# Recognition of a phosphohexomutase domain by an antibody Fv

The target is an alpha-D-phosphohexomutase alpha/beta/alpha domain-containing protein from Nitrospiraceae: MGLRLVEHTKKEEGVTINPAIFREYDIRGIWGKDLTEEVIEKTGRAFAFYLRNTLQKEKIKISIGRDVRLSSITLFHALSRGLLKSGIDVVDIGVCPTPLQYFSLFHLPVDGGVMITGSHNPPEFNGMKLSVGKETIYGEKIQNIKRIIEQGNFINGEGTIGAYEIIPAYREYLKKDFAQLGGIKVVVDAGKWYRRPCCASSDERPRL

The starting antibody Fv: VH: EVQLQQSGTVLARPGTSVKMSCKASGYTSTFYGVHWVKQRPGQGLEWIGSIYTNSGEINYKQKFKGKAKLTAVTSASTAYMEVNSLTNEDSAVYYCTRVALLFGLAYWGQGTLVTVSA VL: DIQMTQTTSSLSASLGDRVTIGCRASQDIGGDLNWYQQKPDGAVRLLIYYASYLHSGVPSRFSGSGSGTHFSLTISNLEQEDIGTYFCHQVYNGRLTFGSGTKLEIK

Computed backbone of the complex, before any changes:
Amino acid sequence: MGLRLVEHTKKEEGVTINPAIFREYDIRGIWGKDLTEEVIEKTGRAFAFYLRNTLQKEKIKISIGRDVRLSSITLFHALSRGLLKSGIDVVDIGVCPTPLQYFSLFHLPVDGGVMITGSHNPPEFNGMKLSVGKETIYGEKIQNIKRIIEQGNFINGEGTIGAYEIIPAYREYLKKDFAQLGGIKVVVDAGKWYRRPCCASSDERPRL
Amino acid sequence: EVQLQQSGTVLARPGTSVKMSCKASGYTSTFYGVHWVKQRPGQGLEWIGSIYTNSGEINYKQKFKGKAKLTAVTSASTAYMEVNSLTNEDSAVYYCTRVALLFGLAYWGQGTLVTVSA
Amino acid sequence: DIQMTQTTSSLSASLGDRVTIGCRASQDIGGDLNWYQQKPDGAVRLLIYYASYLHSGVPSRFSGSGSGTHFSLTISNLEQEDIGTYFCHQVYNGRLTFGSGTKLEIK
């Protein structure tokens, strides 16, 4: 006895999808009304089909990041189910800012990604931005996702999911740039010395 | 850091079953489940199966279907493996491990030693 | 099933040596190959993921290379702590397969 979308089940073959969620630059709407687990799972299935046909690769990996909204974790699970059932591997980069999801496209050997974010919308909204390769899809490419859902053109497969901590990776990337400015680190160490005449957490040489 | 704490050593009689646990702790936002790996004395690592809580998928190596049963309690970040109809061939160290880092087994439990003897 | 072959079962080397351990897959697996070290006490750790990416905290003297069907783990400047057994592992599909392992000993 699962949840049923009574308002959208007048068709005998499936859920009716609000076409207004397929926007120029993203897929976006009200969680629980426009964006349900069933709709998002089908979106994952459709994105997998789109990726396979666009990239012509047998094994495809994508990164998925999300914001802190309560609905974002539920969208993530539903989207991941659709992708995994379609044979797409998912790299969960966790809660992160949108720029770090874009960073993942360059830093990791992934074939695309998704950022789940409500952006500046009120709390009941959410959405997702889709990338193929290193570029976000938009316009007719998003409308193709809608068409694939409507046609039911899905692929089947067994994908896997695993976490990757993108924030530590980004910090290490920044440290490489900062290390090339080694003089800055030396100044910080000297400042520490002036503030404690005797000790840090360890013994000072003057005591010996 | 993420840690996997496994249940302790088991001494078991032939024909019985054993249920072992693997509890994840540390700073992780999502528990997906685990992979289980068997190692007999002096032998290599053998994959038993996996449980993924987000997709509902449970996969077994063919020889372990019906022999091992994988379950998980997502809210407790704990996975379980039950091995039934124990024989001497089941005497091994059993590891749980989690996938991260582009599908590497990045986190390993300390292993559970199971010894089956009359 | 994808078979992973490590033809060298054991290897002896001296401190400071450069050591290379090979692994072959029975089919093209792209970069979906990992390397693990198992210490003599049984502890296992990930060294290399996706054929060549170094795991955090692993010394830079470890490196991985290869793609498709042929892969290598290299230890440059062998140290005493590198004693253990090294396993390759495919993650191309959800039915994971390990190589048989290569035991490394110091002379």

The site spans target strands carrying K61, D89 to D92 and I161 to A163, a helix carrying H77 to L84, and loops around K59, P109 and E158. Heavy-chain CDR-H3 lies against the strands, with CDR-H2 beside the helix and the light chain facing target K59, K61 and P109. Numbering is sequential along each chain and follows no antibody scheme.

Binding was never measured; every structure and outcome here is a computed prediction.

## The rim and the strand surface

The first variant combines heavy-chain F31->S/V34->M/N54->G with light-chain L96->W. Only N54 reaches the target, grazing the helix and I161. Modelled in complex, the variant is seemingly a far weaker binder than the start. It has no reliable pose, and the sparse original contacts do not explain the loss.

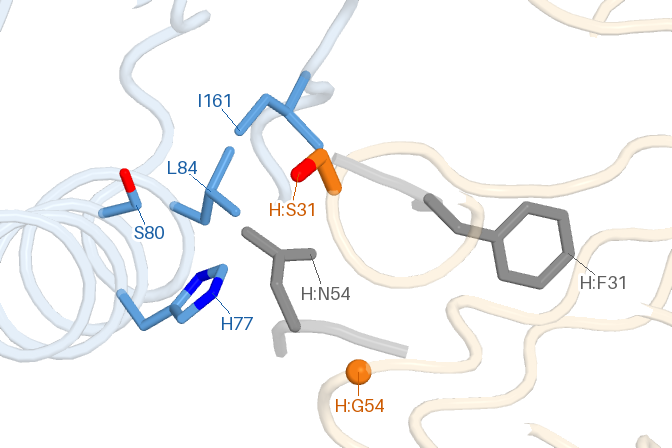
Heavy-chain F31->S/N54->G is overlaid on the earlier pose, with old side chains gray, new ones orange and target H77, S80, L84 and I161 blue. In every panel, a dashed line is a polar contact in that particular model; the text goes by what most predictions agree on, which may be fewer bonds.

Light-chain Y53->R replaces a CDR-L2 tyrosine that brushes target H107 and P109. The prediction places it far below the running best, which is still the start. No dependable pose emerges. Perhaps a flat ring suits this proline-bearing loop better than a flexible cation, though such faint contact hardly accounts for the effect.

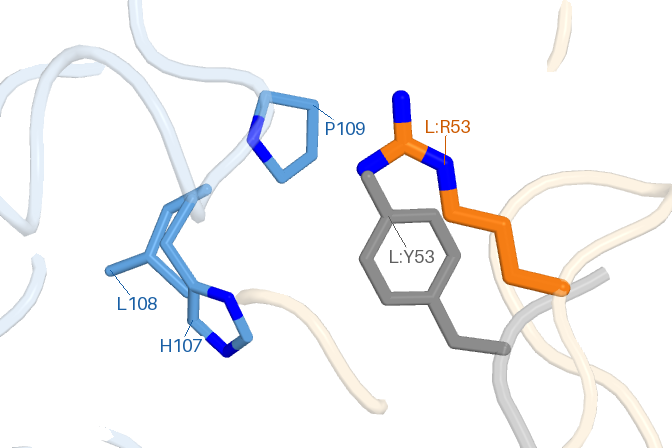
Light-chain Y53->R is shown beside target H107, L108 and P109.

Heavy-chain N59->S/A100->M comes with light-chain D32->W/Y50->M. N59 grazes target E158, and A100 target G162 and A163; D32 forms a salt bridge with target K61, and Y50 rests on target P109. The change seems to hurt predicted binding badly, leaving the pose unresolved. Exchanging the lysine's charge partner for a bulky indole is one plausible cause.

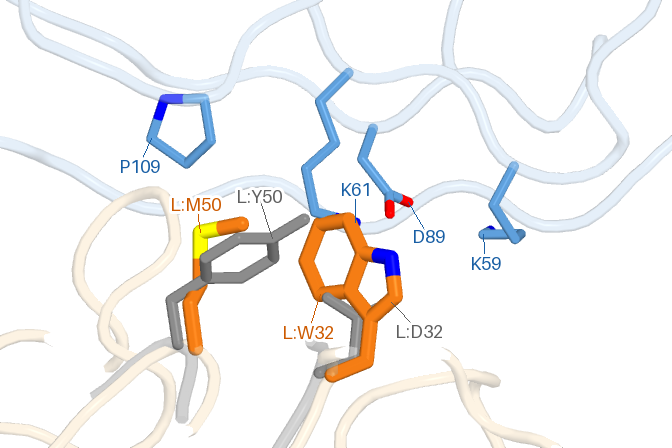
Light-chain D32->W/Y50->M is overlaid on the earlier pose near target K59, K61, D89 and P109.

Next, heavy-chain Y27->R accompanies light-chain Y49->R/Y50->L/R95->K. Y27 has no stable contact, framework Y49 skims target Y164, Y50 meets target P109, and R95 pairs with target E158. This variant is modelled as a much weaker binder, with no trustworthy placement. The new arginines may fit poorly where aromatic rings sat, but the effects cannot be separated.

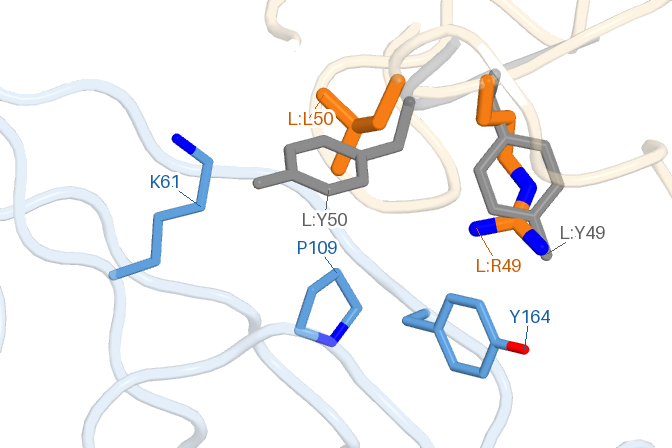
Light-chain Y49->R/Y50->L is superimposed on the earlier pose near target K61, P109 and Y164.

Heavy-chain Y52->H/F103->M is joined by light-chain Y50->S/Y53->R. Y52 touches target I161, F103 lies across target K61, D89 to V91, T160 and I161, and the light-chain tyrosines adjoin target P109. The computed result falls far below the running best, without a settled pose. Losing so much aromatic surface may be costly, but Y53->R causes a large drop alone, so the effect of F103->M is unknown.

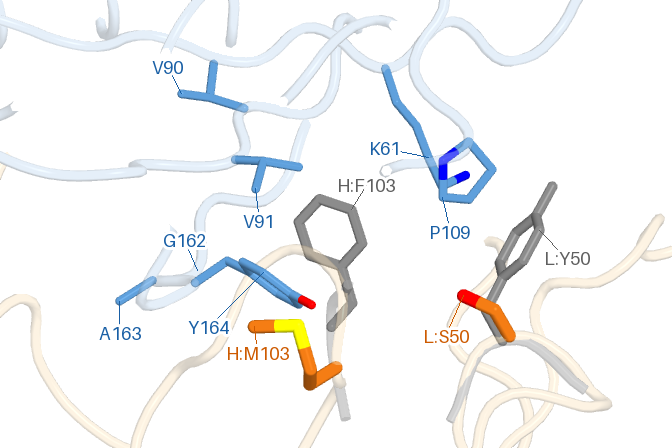
Heavy-chain F103->M and light-chain Y50->S are laid onto the earlier pose near target K61, V90, V91, P109 and G162 to Y164.

## CDR-H2, the helix and the E158 loop

Heavy-chain N59->R, again made on the starting design, lengthens a side chain that only just reaches target E158. The change seems to help greatly in the model and becomes the running best. R59 lies against E158 and hydrogen-bonds to target T160 and the G159 backbone; its reach and positive charge probably suit this acidic loop. Heavy-chain L102 also gains contact with target L108 and a backbone hydrogen bond with target A163, while heavy-chain F103 loses contact with target V90.

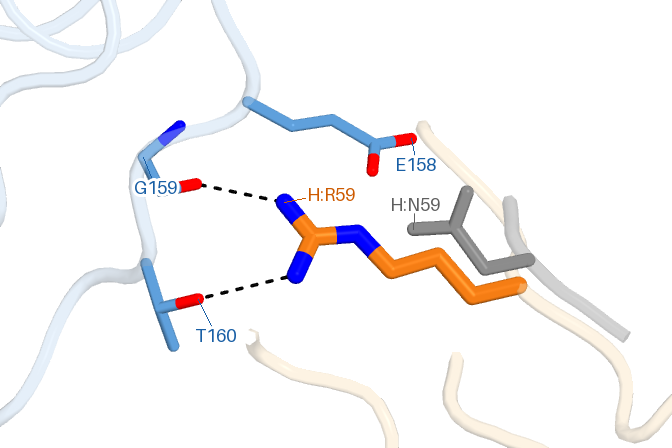
Heavy-chain N59->R is shown with target E158, G159 and T160.

Heavy-chain S55->A/E57->V replaces a serine without lasting contact and a glutamate close to target E158. The modelled variant is seemingly a stronger binder and is carried forward. A55 now meets target R81, and V57 target L84. Heavy-chain R59 trades its hydrogen bond to target T160 for one to the L84 backbone, and light-chain Y53 loses its packing against target P109. Relief of charge repulsion and new nonpolar contact with the helix are the likely reasons for the gain.

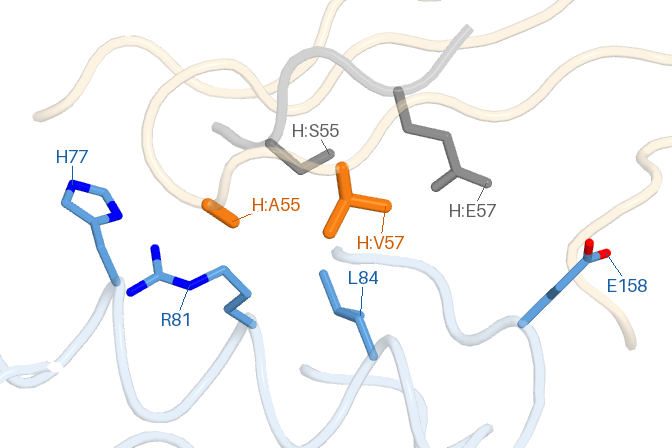
Heavy-chain S55->A/E57->V is shown with target H77, R81, L84 and E158.

## CDR-H1 and the tip of CDR-H3

Heavy-chain F31->L alters a residue with no persistent target contact. The prediction places it level with the running best, which is kept. L31 likewise stays unengaged, suggesting that the ring is dispensable, although heavy-chain Y32 loses its packing against target D92.

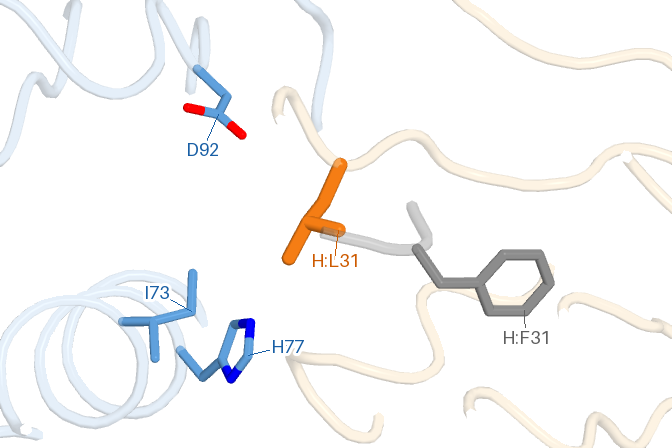
Heavy-chain F31->L is shown near target I73, H77 and D92, with the old binder laid onto the new pose.

Heavy-chain V34->I enlarges another residue lacking a target partner. The change seems to do nothing to predicted binding and is not retained. I34 makes no stable contact either, so the extra carbon is presumably accommodated within the antibody.

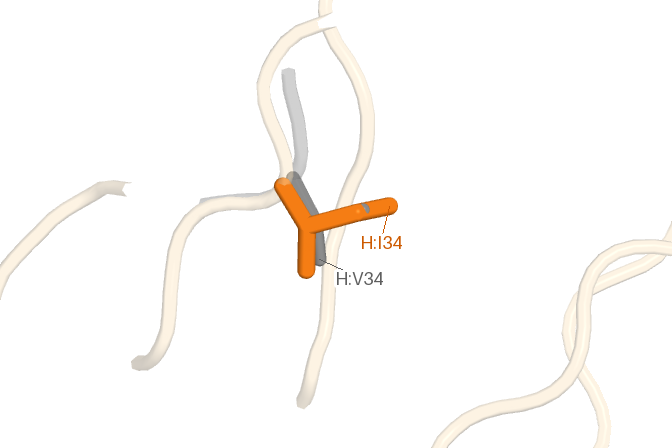
Heavy-chain V34->I is shown with no target residue near enough to draw.

Heavy-chain L102->F changes a residue that sits against target V91, P109 and Y164 and pairs its backbone with target A163. In the model it is seemingly no different as a binder, and leucine stays. The ring gives up Y164 but reaches target K61 and V110, and light-chain Y92 gains a backbone hydrogen bond to target K59. Losses may offset this: heavy-chain L101 no longer bonds to A163, and heavy-chain Y52 leaves target T160.

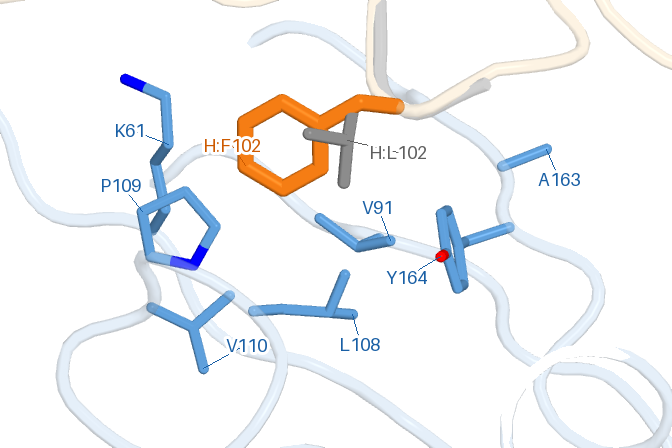
Heavy-chain L102->F is shown among target K61, V91, L108 to V110, A163 and Y164.

## Across the heavy-chain and light-chain faces

Heavy-chain F31->L/N54->G/R59->N is combined with light-chain V91->T. F31 and V91 have no stable contacts, N54 rests on target H77, and R59 touches target E158 and bonds to the target L84 and G159 backbones. The prediction places this variant above the running best, and all four substitutions are kept.

T91 makes a backbone hydrogen bond with target K61. G54 only brushes H77, while heavy-chain Y52 leaves target T160 to lie against target H77 and S80 and hydrogen-bond to H77, possibly using room freed by glycine. N59 holds E158 and G159 as it did not at the start, which may explain why arginine can now be spared. No single substitution can be credited.

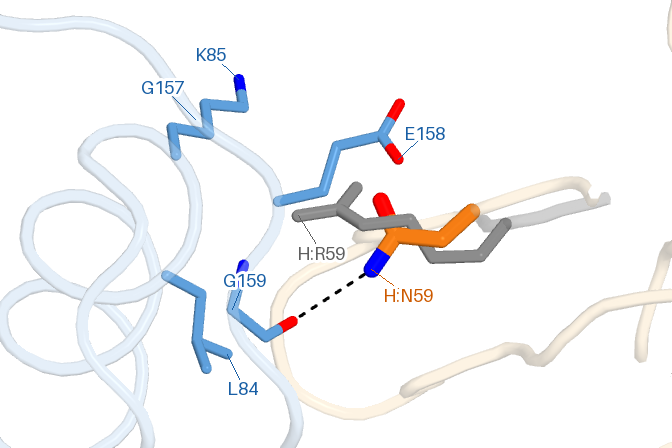
Heavy-chain R59->N is shown with target L84, K85 and G157 to G159.

In heavy-chain Y32->Q/H35->F/V99->H/F103->I, Y32 grazes target D92, H35 grazes target T160, V99 sits on target G162, and F103 spans the strands. The change seems to hurt predicted binding severely and is discarded. No credible pose results. Histidine may crowd the close approach to G162, and branched isoleucine may cover the strands less well than a ring.

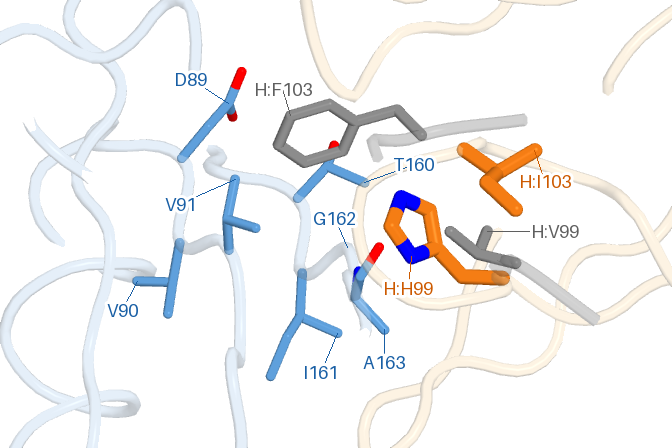
Heavy-chain V99->H/F103->I is overlaid on the earlier pose near target D89 to V91 and T160 to A163.

Heavy-chain A100->K/F103->Y accompanies light-chain Y50->R/T91->V. A100 skims target A163, F103 covers the strands, Y50 meets target P109, and T91 bonds to target K61. The modelled variant is seemingly a weaker binder and is set aside. Y103 hydrogen-bonds to the target V90 backbone, and both light-chain contacts survive, so the K61 bond does not require threonine. Heavy-chain L101 loses its backbone bond to A163 and heavy-chain Y52 leaves target S80, suggesting poorer seating.

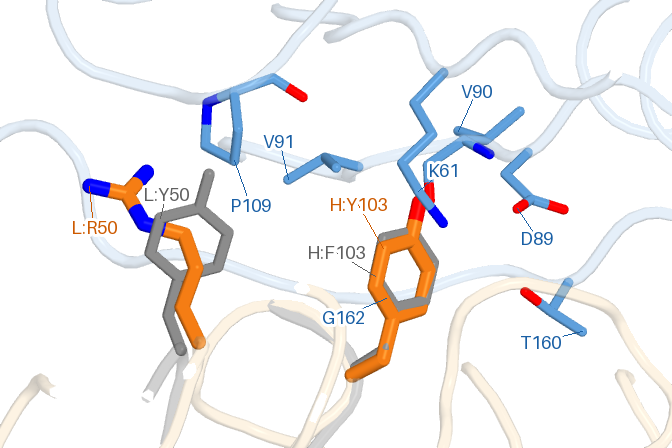
Heavy-chain F103->Y and light-chain Y50->R are shown with target K61, D89 to V91, P109, T160 and G162.

Heavy-chain L102->F returns with light-chain Y50->L/N93->D/G94->T. L102 lies among target V91, L108, P109 and Y164, Y50 meets P109, and N93 and G94 skim target K59 and T160, respectively. The calculation puts the variant level with the running best, which stands. F102 and L50 both contact P109, D93 forms a salt bridge with K59, and T94 hydrogen-bonds to target D89 and the E158 backbone. These polar contacts may only repay the cost of displacing water.

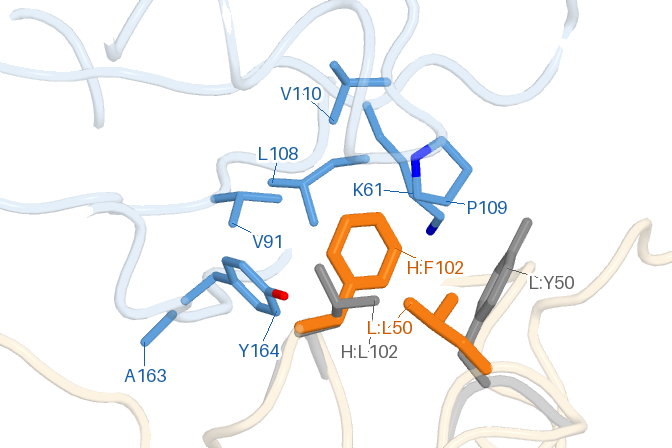
Heavy-chain L102->F and light-chain Y50->L are shown with target K61, V91, L108 to V110, A163 and Y164.

Heavy-chain Y32->F/G54->R is paired with light-chain Y50->L/T91->S. Y32 and G54 lightly touch target D92 and H77, while Y50 and T91 engage target P109 and K61. The change seems to hurt in the model and is dropped. The light-chain contacts persist and F32 has no stable partner. R54 lies on H77, while heavy-chain Y52 abandons target H77 and S80 for T160 and I161. Arginine may be displacing the tyrosine from the helix.

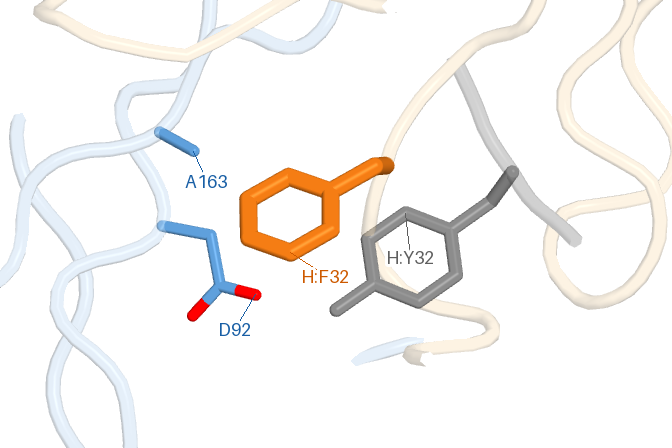
Heavy-chain Y32->F is shown near target D92 and A163.

Heavy-chain G33->S/T53->S comes with light-chain N93->S/R95->P. G33 brushes target I161 and N93 target K59; T53 has no stable contact, nor by now does R95. The modelled variant is seemingly no different as a binder and is not adopted. Of the new residues only S33 grazes the target, and light-chain Y92 loses a backbone hydrogen bond to target K61. These positions probably contribute little in this pose.

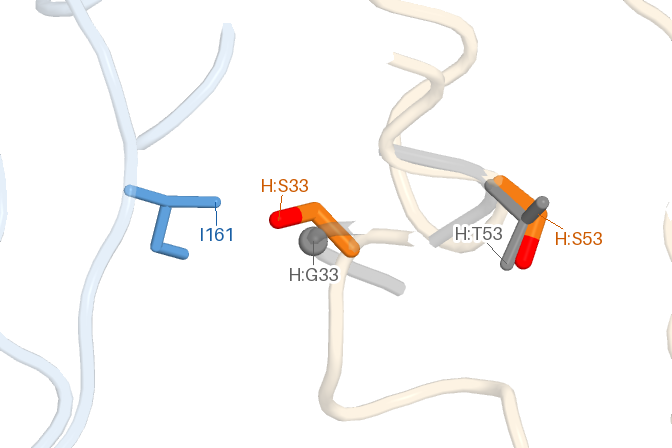
Heavy-chain G33->S/T53->S is shown beside target I161.

## The whole interface

The best design overall, predicted to bind far better than the start, carries heavy-chain F31->L/N54->G/S55->A/E57->V and light-chain V91->T: VH: EVQLQQSGTVLARPGTSVKMSCKASGYTSTLYGVHWVKQRPGQGLEWIGSIYTGAGVINYKQKFKGKAKLTAVTSASTAYMEVNSLTNEDSAVYYCTRVALLFGLAYWGQGTLVTVSA VL: DIQMTQTTSSLSASLGDRVTIGCRASQDIGGDLNWYQQKPDGAVRLLIYYASYLHSGVPSRFSGSGSGTHFSLTISNLEQEDIGTYFCHQTYNGRLTFGSGTKLEIK

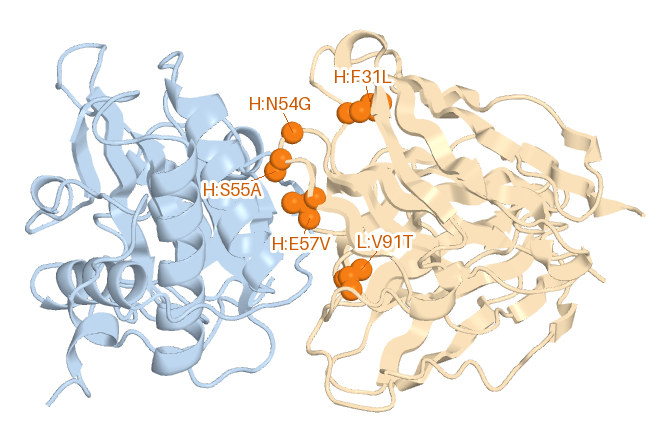
The final complex has the target in pale blue and the binder in pale orange, with side chains that differ from the start as orange spheres.

The predictions favor a nonpolar CDR-H3 against the target strands: heavy-chain F103 across their surface, compact V99 against target G162, and the L101 and L102 backbones paired with target A163. Position 102 accepts leucine or phenylalanine. Every variant replacing F103 fares worse, although none changes it alone.

Along the helix, they favor heavy-chain Y52 on target H77 and S80, glycine at 54, and small nonpolar residues at 55 and 57 facing target R81 and L84. Heavy-chain position 59 suits a hydrogen-bond donor reaching the target G159 backbone, either arginine or asparagine depending on its surroundings. On the light chain, Y50 covers target P109, Y92 rests on target K59, and T91 and Y92 make backbone hydrogen bonds with target K61.

The predictions disfavor arginine at light-chain 53 and, less certainly, an acid at heavy-chain 57, bulk at heavy-chain 54 or 99, and loss of the acid at light-chain 32. Extra polar contacts around CDR-L3 bring no evident predicted gain.